We start with an 86-residue minibinder that lies across the strands of its target, a DUF3127 domain-containing protein from the Bacteroidota/Chlorobiota group.

Here is the starting design: SRKMKLLKDLFELFSNIVKYYGKDNTMFNYVDYFRDDVILKMKKYNLDDEYTKDELKDMIMEGLMYAQKGNEKKAREAILEYLGVQ

And here is the target: MNIKGKLVEKFETVQITETFKKREFIIQDNKNPEYPEYIKVELIQDKVDLLDSLNTGDEINVLINIKGRKWEDKEGTIKYFNSIQGWKIETETQSMSQENQPENINQEPEEDLPF

Computed backbone of the complex, before any changes:
């Protein structure tokens, strides 16, 4: 899954816990120019660095996972929670010059695994 | 007791997460990552071998939900229930 649009806001990396850090940004999807979509995307852990080379105003392609959690509480009420997680960001220049994707070869693919 | 020290540390962990997220419910999608922090605190007290992963996830969800609502009593009760009979 992907979102194409303009990077309009970069937030700072936050260390939320000892082991978990996050960085947010806003992408403007102008597919319908009368009704632009402002989409908050989250980067976690090592992916927070993907924004370091980007500037507001850049046209980007963000590869995402739509996260969803179902949870039933003790009262029997079922709840659903969604978020948009980015894992790769492409630019026209970066897409033409970068082909290799070292993140899943072997070593610790468990960054994305549910252990 | 070690369990009471762990309770204090886990409630502090949940309170800090809620301080960042406020009403933003996206935190509930990252429970598997917060589980790693809980396991680290359990290891600090040599309690990490006594609890199952499935019940841990439910405790984190409930603890965060009550902490987000400002209900410290029920957030602490969620932790106490998970830690067992006390």

The binder's helix 2 runs through the middle of the interface, meeting target Phe20, Glu42, Phe81 and Ser83. Helix 1 covers the strand around target Ile16, while helix 3 faces target Arg69, Trp71 and Lys74. All the structures and binding effects are computed, and would need experiments to confirm them. Each step edits the best binder so far, which we'll call the parent sequence.

We begin with tyrosine 21 to glutamate and phenylalanine 28 to leucine, which together are predicted to weaken binding. Binder Tyr21 rests on target Ile16 and Lys22. Glutamate forms a salt bridge with that lysine, but gives up the ring's packing and sits near the negative charge of target Glu42. In helix 2, Leu28 still touches target Phe81, while neighbouring Asn29 loses contact with it. Either edit could be responsible, and we keep neither.

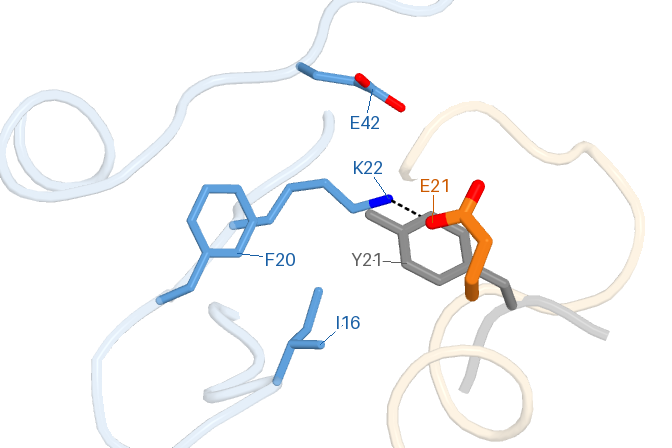
Tyrosine 21 to glutamate, with the old side chain gray, the new one orange, and target Ile16, Phe20, Lys22 and Glu42 blue. Only one of the repeated predictions is pictured each time, with dashes for its possible hydrogen bonds; only those that persist from model to model count as bonds in the text.

With tyrosine 33 to phenylalanine applied, binding is expected to be maintained. This helix 2 ring still lies against target Phe20 and Ile44, and now reaches target Gln45. The hydroxyl seems dispensable, but removing it offers no clear advantage, so tyrosine stays.

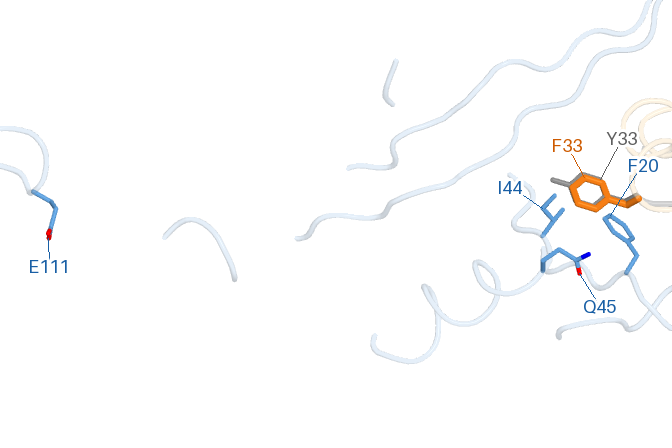
Tyrosine 33 to phenylalanine, with target Phe20, Ile44 and Gln45.

Lysine 57 to aspartate appears beneficial to predicted binding. On helix 3, the lysine holds a positive charge close to target Arg69. Aspartate makes no steady contact in this model, so relief of repulsion is the plausible explanation. Nearby, that arginine loses its salt bridge to binder Asp32 and meets binder Val31. Asp57 joins the parent sequence.

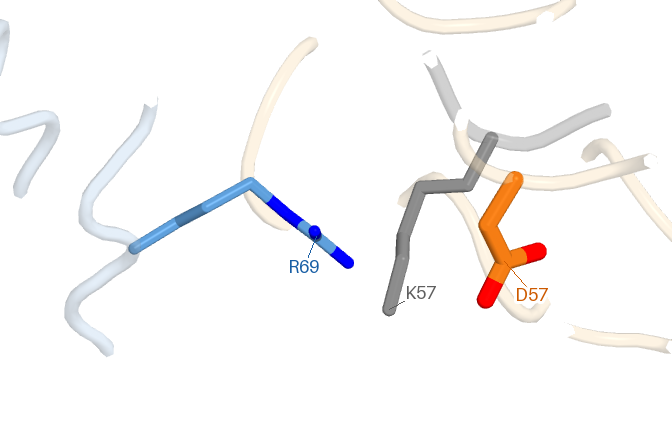
Lysine 57 to aspartate, with target Arg69.

When asparagine 29 to serine and tyrosine 33 to threonine are introduced, modelled binding is greatly weakened. Binder Asn29 nestles among target Lys67, Phe81, Asn82 and Ser83, and serine retains only a hydrogen bond to the last of these. Threonine keeps target Phe20 but loses Ile44 and Gln45. Shrinking both side chains probably strips too much packing from helix 2, and we drop the pair.

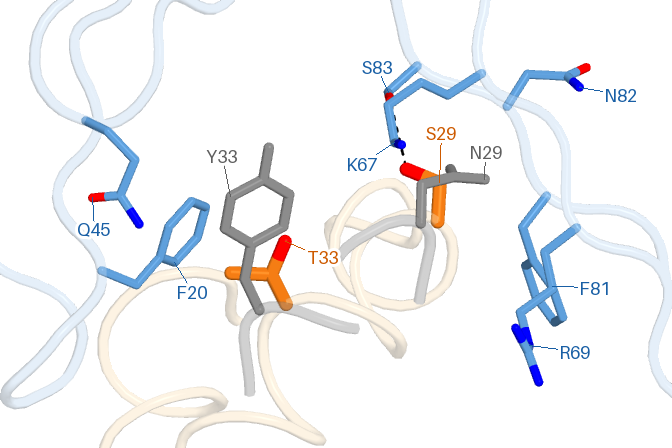
Asparagine 29 to serine and tyrosine 33 to threonine, with target Phe20, Gln45, Lys67, Phe81 and Ser83.

The predicted effect of asparagine 29 to histidine is that binding gets weaker. Histidine touches target Lys67 and Ser83, but loses the packing on target Phe81 and Asn82 and the hydrogen bond to that phenylalanine's backbone. The ring may fit this strand poorly, so asparagine stays.

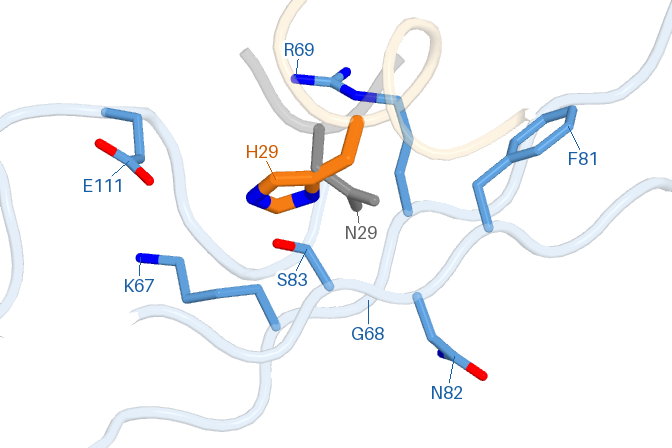
Asparagine 29 to histidine, with target Lys67, Phe81, Asn82 and Ser83.

With phenylalanine 28 to leucine applied alone, binding is expected to be reduced. Leucine actually reaches target Arg69 and Trp71 as well as Phe81. However, binder Thr26 loses its hydrogen bond to target Glu42, and binder Asn29 lets go of target Phe81. Phenylalanine may help seat its neighbours, and we retain it.

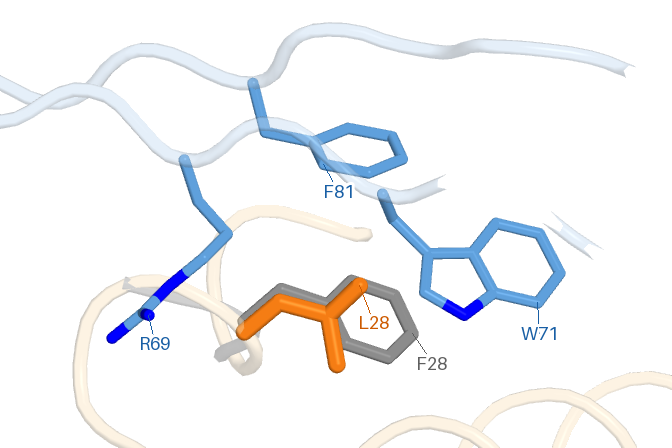
Phenylalanine 28 to leucine, with target Arg69, Trp71 and Phe81.

Phenylalanine 34 to tyrosine, together with glutamate 62 to lysine, appears detrimental to computed binding. On helix 2, the tyrosine keeps target Phe20 but loses Thr17. On helix 3, a salt bridge to target Lys74 gives way to adjacent positive charges. Both changes could hurt, and neither goes forward.

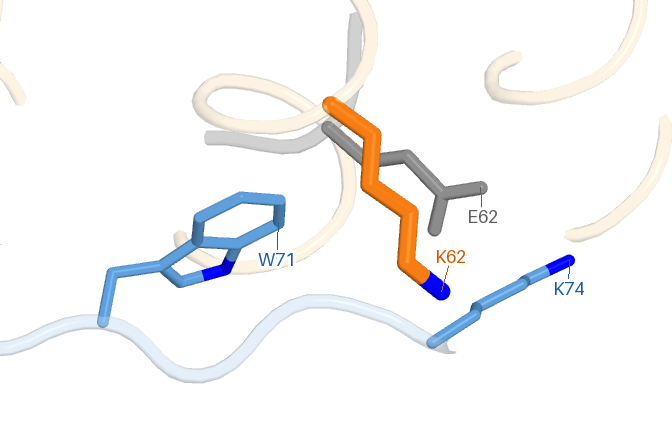
Glutamate 62 to lysine, with target Trp71 and Lys74.

When aspartate 36 to lysine and alanine 67 to leucine are introduced, predicted binding is improved. Binder position 36, on helix 2, only grazes target Thr19 with either side chain, and position 67, on helix 3, has no lasting target contact. The contacts don't explain the gain. Both edits enter the parent sequence.

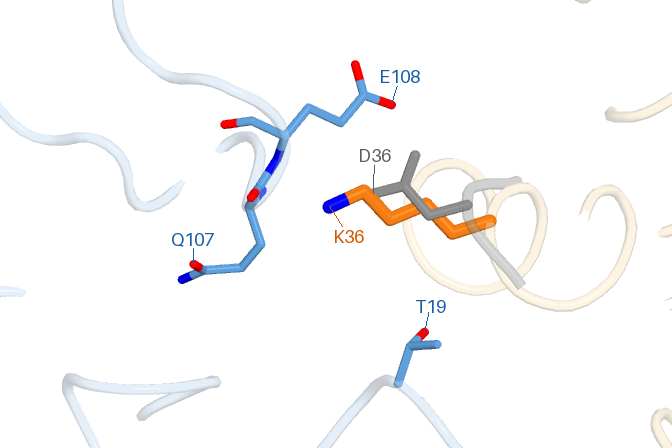
Aspartate 36 to lysine, with target Thr19, Gln107 and Glu108.

The computed effect of asparagine 29 to threonine with tyrosine 30 to leucine is that binding gets neither stronger nor weaker. Threonine preserves packing along target Phe81, Asn82 and Ser83, and hydrogen bonds to that serine. Leucine keeps only target Phe20, giving up contacts that include a hydrogen bond to target Glu42. One edit may offset the other, or both may be tolerated. The parent sequence stands.

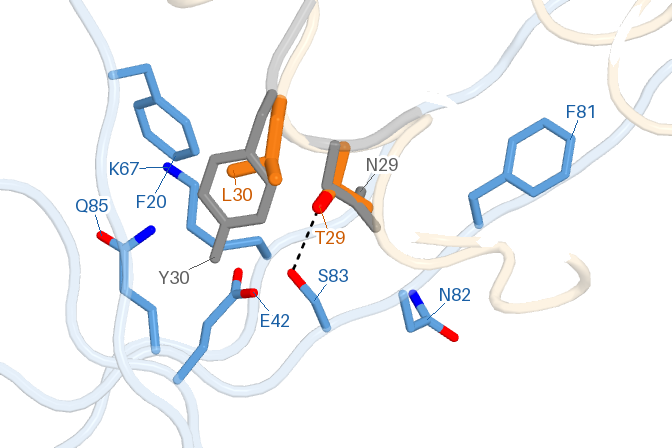
Asparagine 29 to threonine and tyrosine 30 to leucine, with target Phe20, Glu42, Phe81 and Ser83.

With glutamate 62 to aspartate applied, modelled binding is maintained. The shorter acid no longer rests on target Trp71, yet keeps the salt bridge to target Lys74. That suggests charge matters more than reach here. We stay with glutamate.

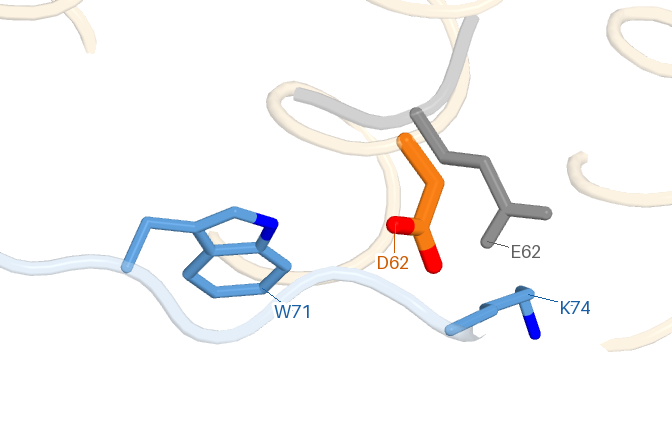
Glutamate 62 to aspartate, with target Trp71 and Lys74.

Lysine 36 to asparagine appears inconsequential for predicted binding. Both side chains just brush target Thr19. The earlier gain therefore seems not to need a positive charge here, and may come from removing the binder's aspartate or adding its Leu67. Lysine remains.

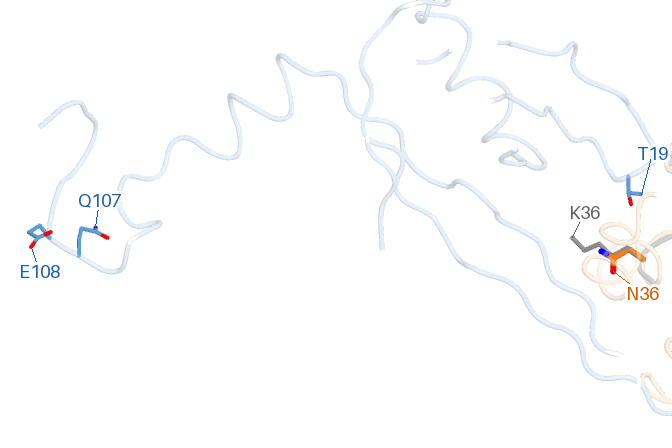
Lysine 36 to asparagine, with target Thr19, Gln107 and Glu108.

When aspartate 32 to alanine and glutamate 62 to lysine are introduced, modelled binding is weakened. Binder Asp32 has no stable target contact to lose, and alanine only skims target Arg69 and Pro114. Binder Lys62 again faces target Lys74. Repulsion is the common suspect in both pairs containing this edit, though neither isolates it. We discard these edits.

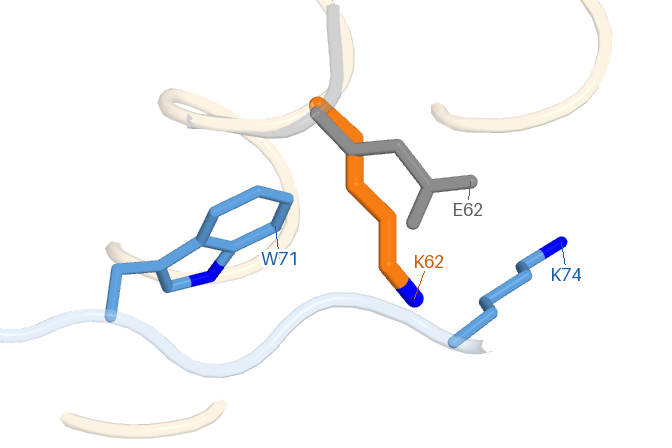
Glutamate 62 to lysine, with target Trp71 and Lys74.

The effect of threonine 26 to isoleucine with phenylalanine 28 to arginine is that predicted binding gets much weaker. Isoleucine cannot supply threonine's hydrogen bond to target Glu42. Arginine still touches target Phe81, but replaces an aromatic partner with a charged one. Both plausibly unsettle the start of helix 2, and we leave them behind.

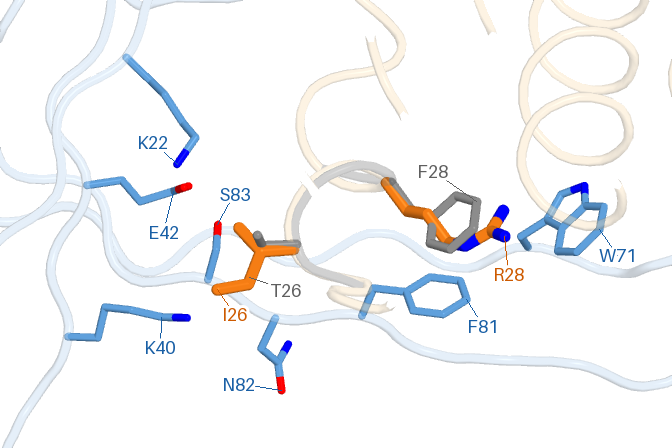
Threonine 26 to isoleucine and phenylalanine 28 to arginine, with target Glu42, Phe81 and Ser83.

With asparagine 25 to tyrosine and tyrosine 30 to phenylalanine applied, binding is expected to be reduced. Binder position 25 stays against target Phe81. Binder Phe30 keeps much of the ring's packing, but loses target Lys67 and the hydrogen bond to target Glu42. The earlier leucine variant loses that bond without a net cost, so the missing hydroxyl is an incomplete explanation. Neither edit is kept.

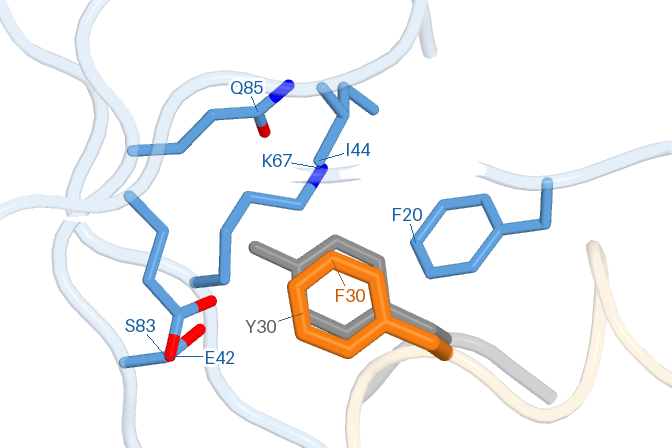
Tyrosine 30 to phenylalanine, with target Phe20, Glu42, Ile44 and Lys67.

Glutamate 81 to phenylalanine appears to leave computed binding about the same. This residue on the binder's helix 4 trades a salt bridge with target Lys74 for a glancing contact. Perhaps binder Glu62 is partner enough for that lysine. The parent sequence is unchanged.

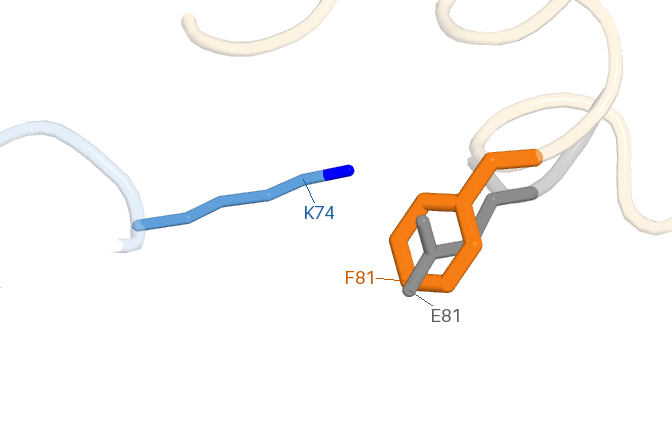
Glutamate 81 to phenylalanine, with target Lys74.

When leucine 13 to glutamate is introduced, predicted binding is weakened. Either side chain on helix 1 touches target Thr17, so the contacts alone give no reason. There may be a cost to partly shielding a charge from water. We keep leucine.

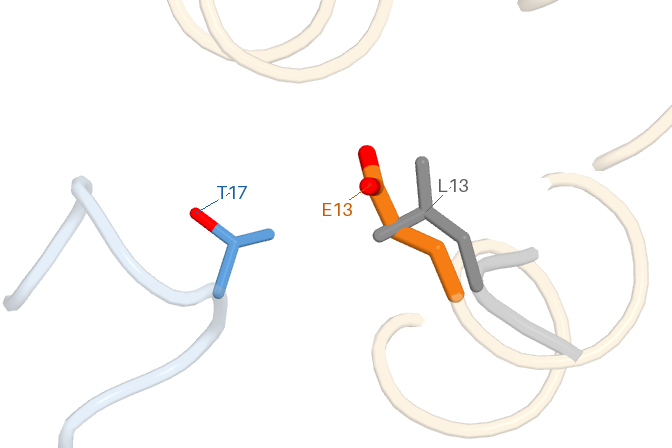
Leucine 13 to glutamate, with target Thr17.

The predicted effect of tyrosine 20 to isoleucine is that binding gets stronger. Isoleucine gives up target Lys22 but holds target Val14 and Ile16, and binder Ile17 now meets target Ile16 too. A compact, branched side chain may let helix 1 settle better on this hydrophobic patch. Ile20 joins the parent sequence.

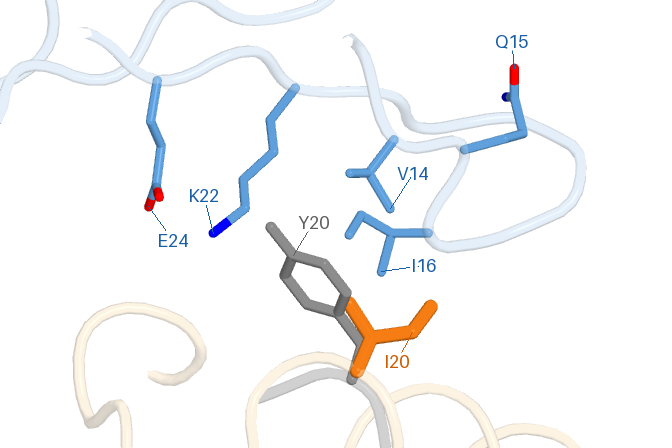
Tyrosine 20 to isoleucine, with target Val14, Ile16 and Lys22.

With asparagine 25 to methionine applied, binding is expected to be maintained. Both side chains lean on target Phe81 from the start of helix 2, and the greasier one finds no new partner. Asparagine stays.

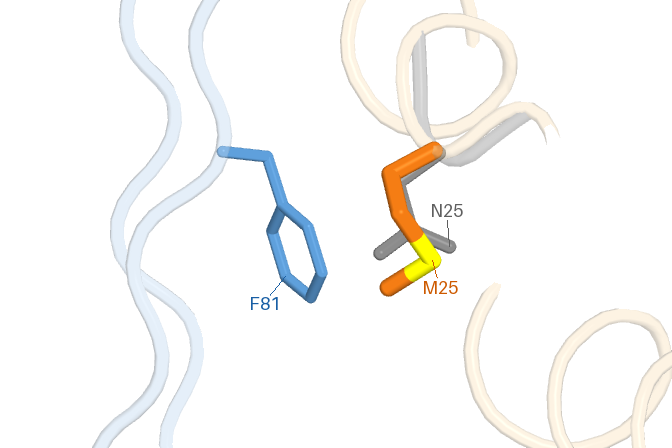
Asparagine 25 to methionine, with target Phe81.

The best design overall carries tyrosine 20 to isoleucine, aspartate 36 to lysine, lysine 57 to aspartate and alanine 67 to leucine. It is predicted to bind far better than the start, with a confidently modelled interface in which binder Asp57 forms a salt bridge to target Arg69.

Here is its sequence: SRKMKLLKDLFELFSNIVKIYGKDNTMFNYVDYFRKDVILKMKKYNLDDEYTKDELDDMIMEGLMYLQKGNEKKAREAILEYLGVQ

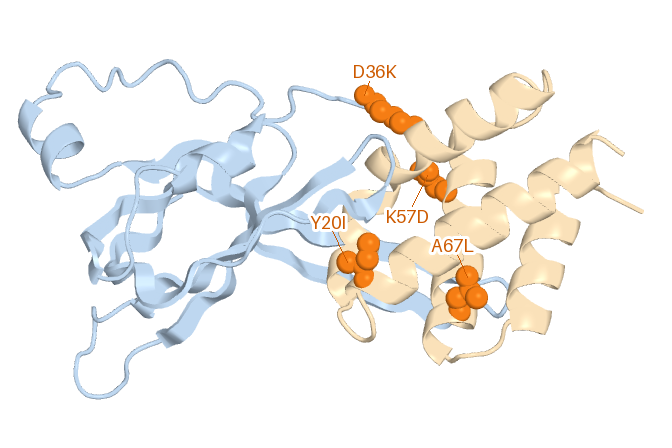
The whole final complex, with the target pale blue, the binder pale orange, and side chains that differ from the start as orange spheres.

So what does this target want? On helix 1, the predictions favor hydrophobic side chains, Leu13 and Ile20, against the strand bearing target Val14, Ile16 and Thr17. On helix 3, they favor acids at 57 and 62, facing target Arg69 and Lys74. They also favor binder Leu67 combined with lysine or asparagine at 36, for reasons that remain unclear.

Helix 2 carries the centre of the interface. There the predictions favor Phe28, an aromatic ring at 33, and a small polar residue at 29 that packs along target Phe81 to Ser83. They support keeping binder Thr26 and Tyr30, though that evidence comes from paired edits, and Thr29 with Leu30 does about as well. What they suggest avoiding is positive charge beside the target's basic residues, an acid at binder position 13, leucine at 28, histidine at 29, and shrinking 29 and 33 together.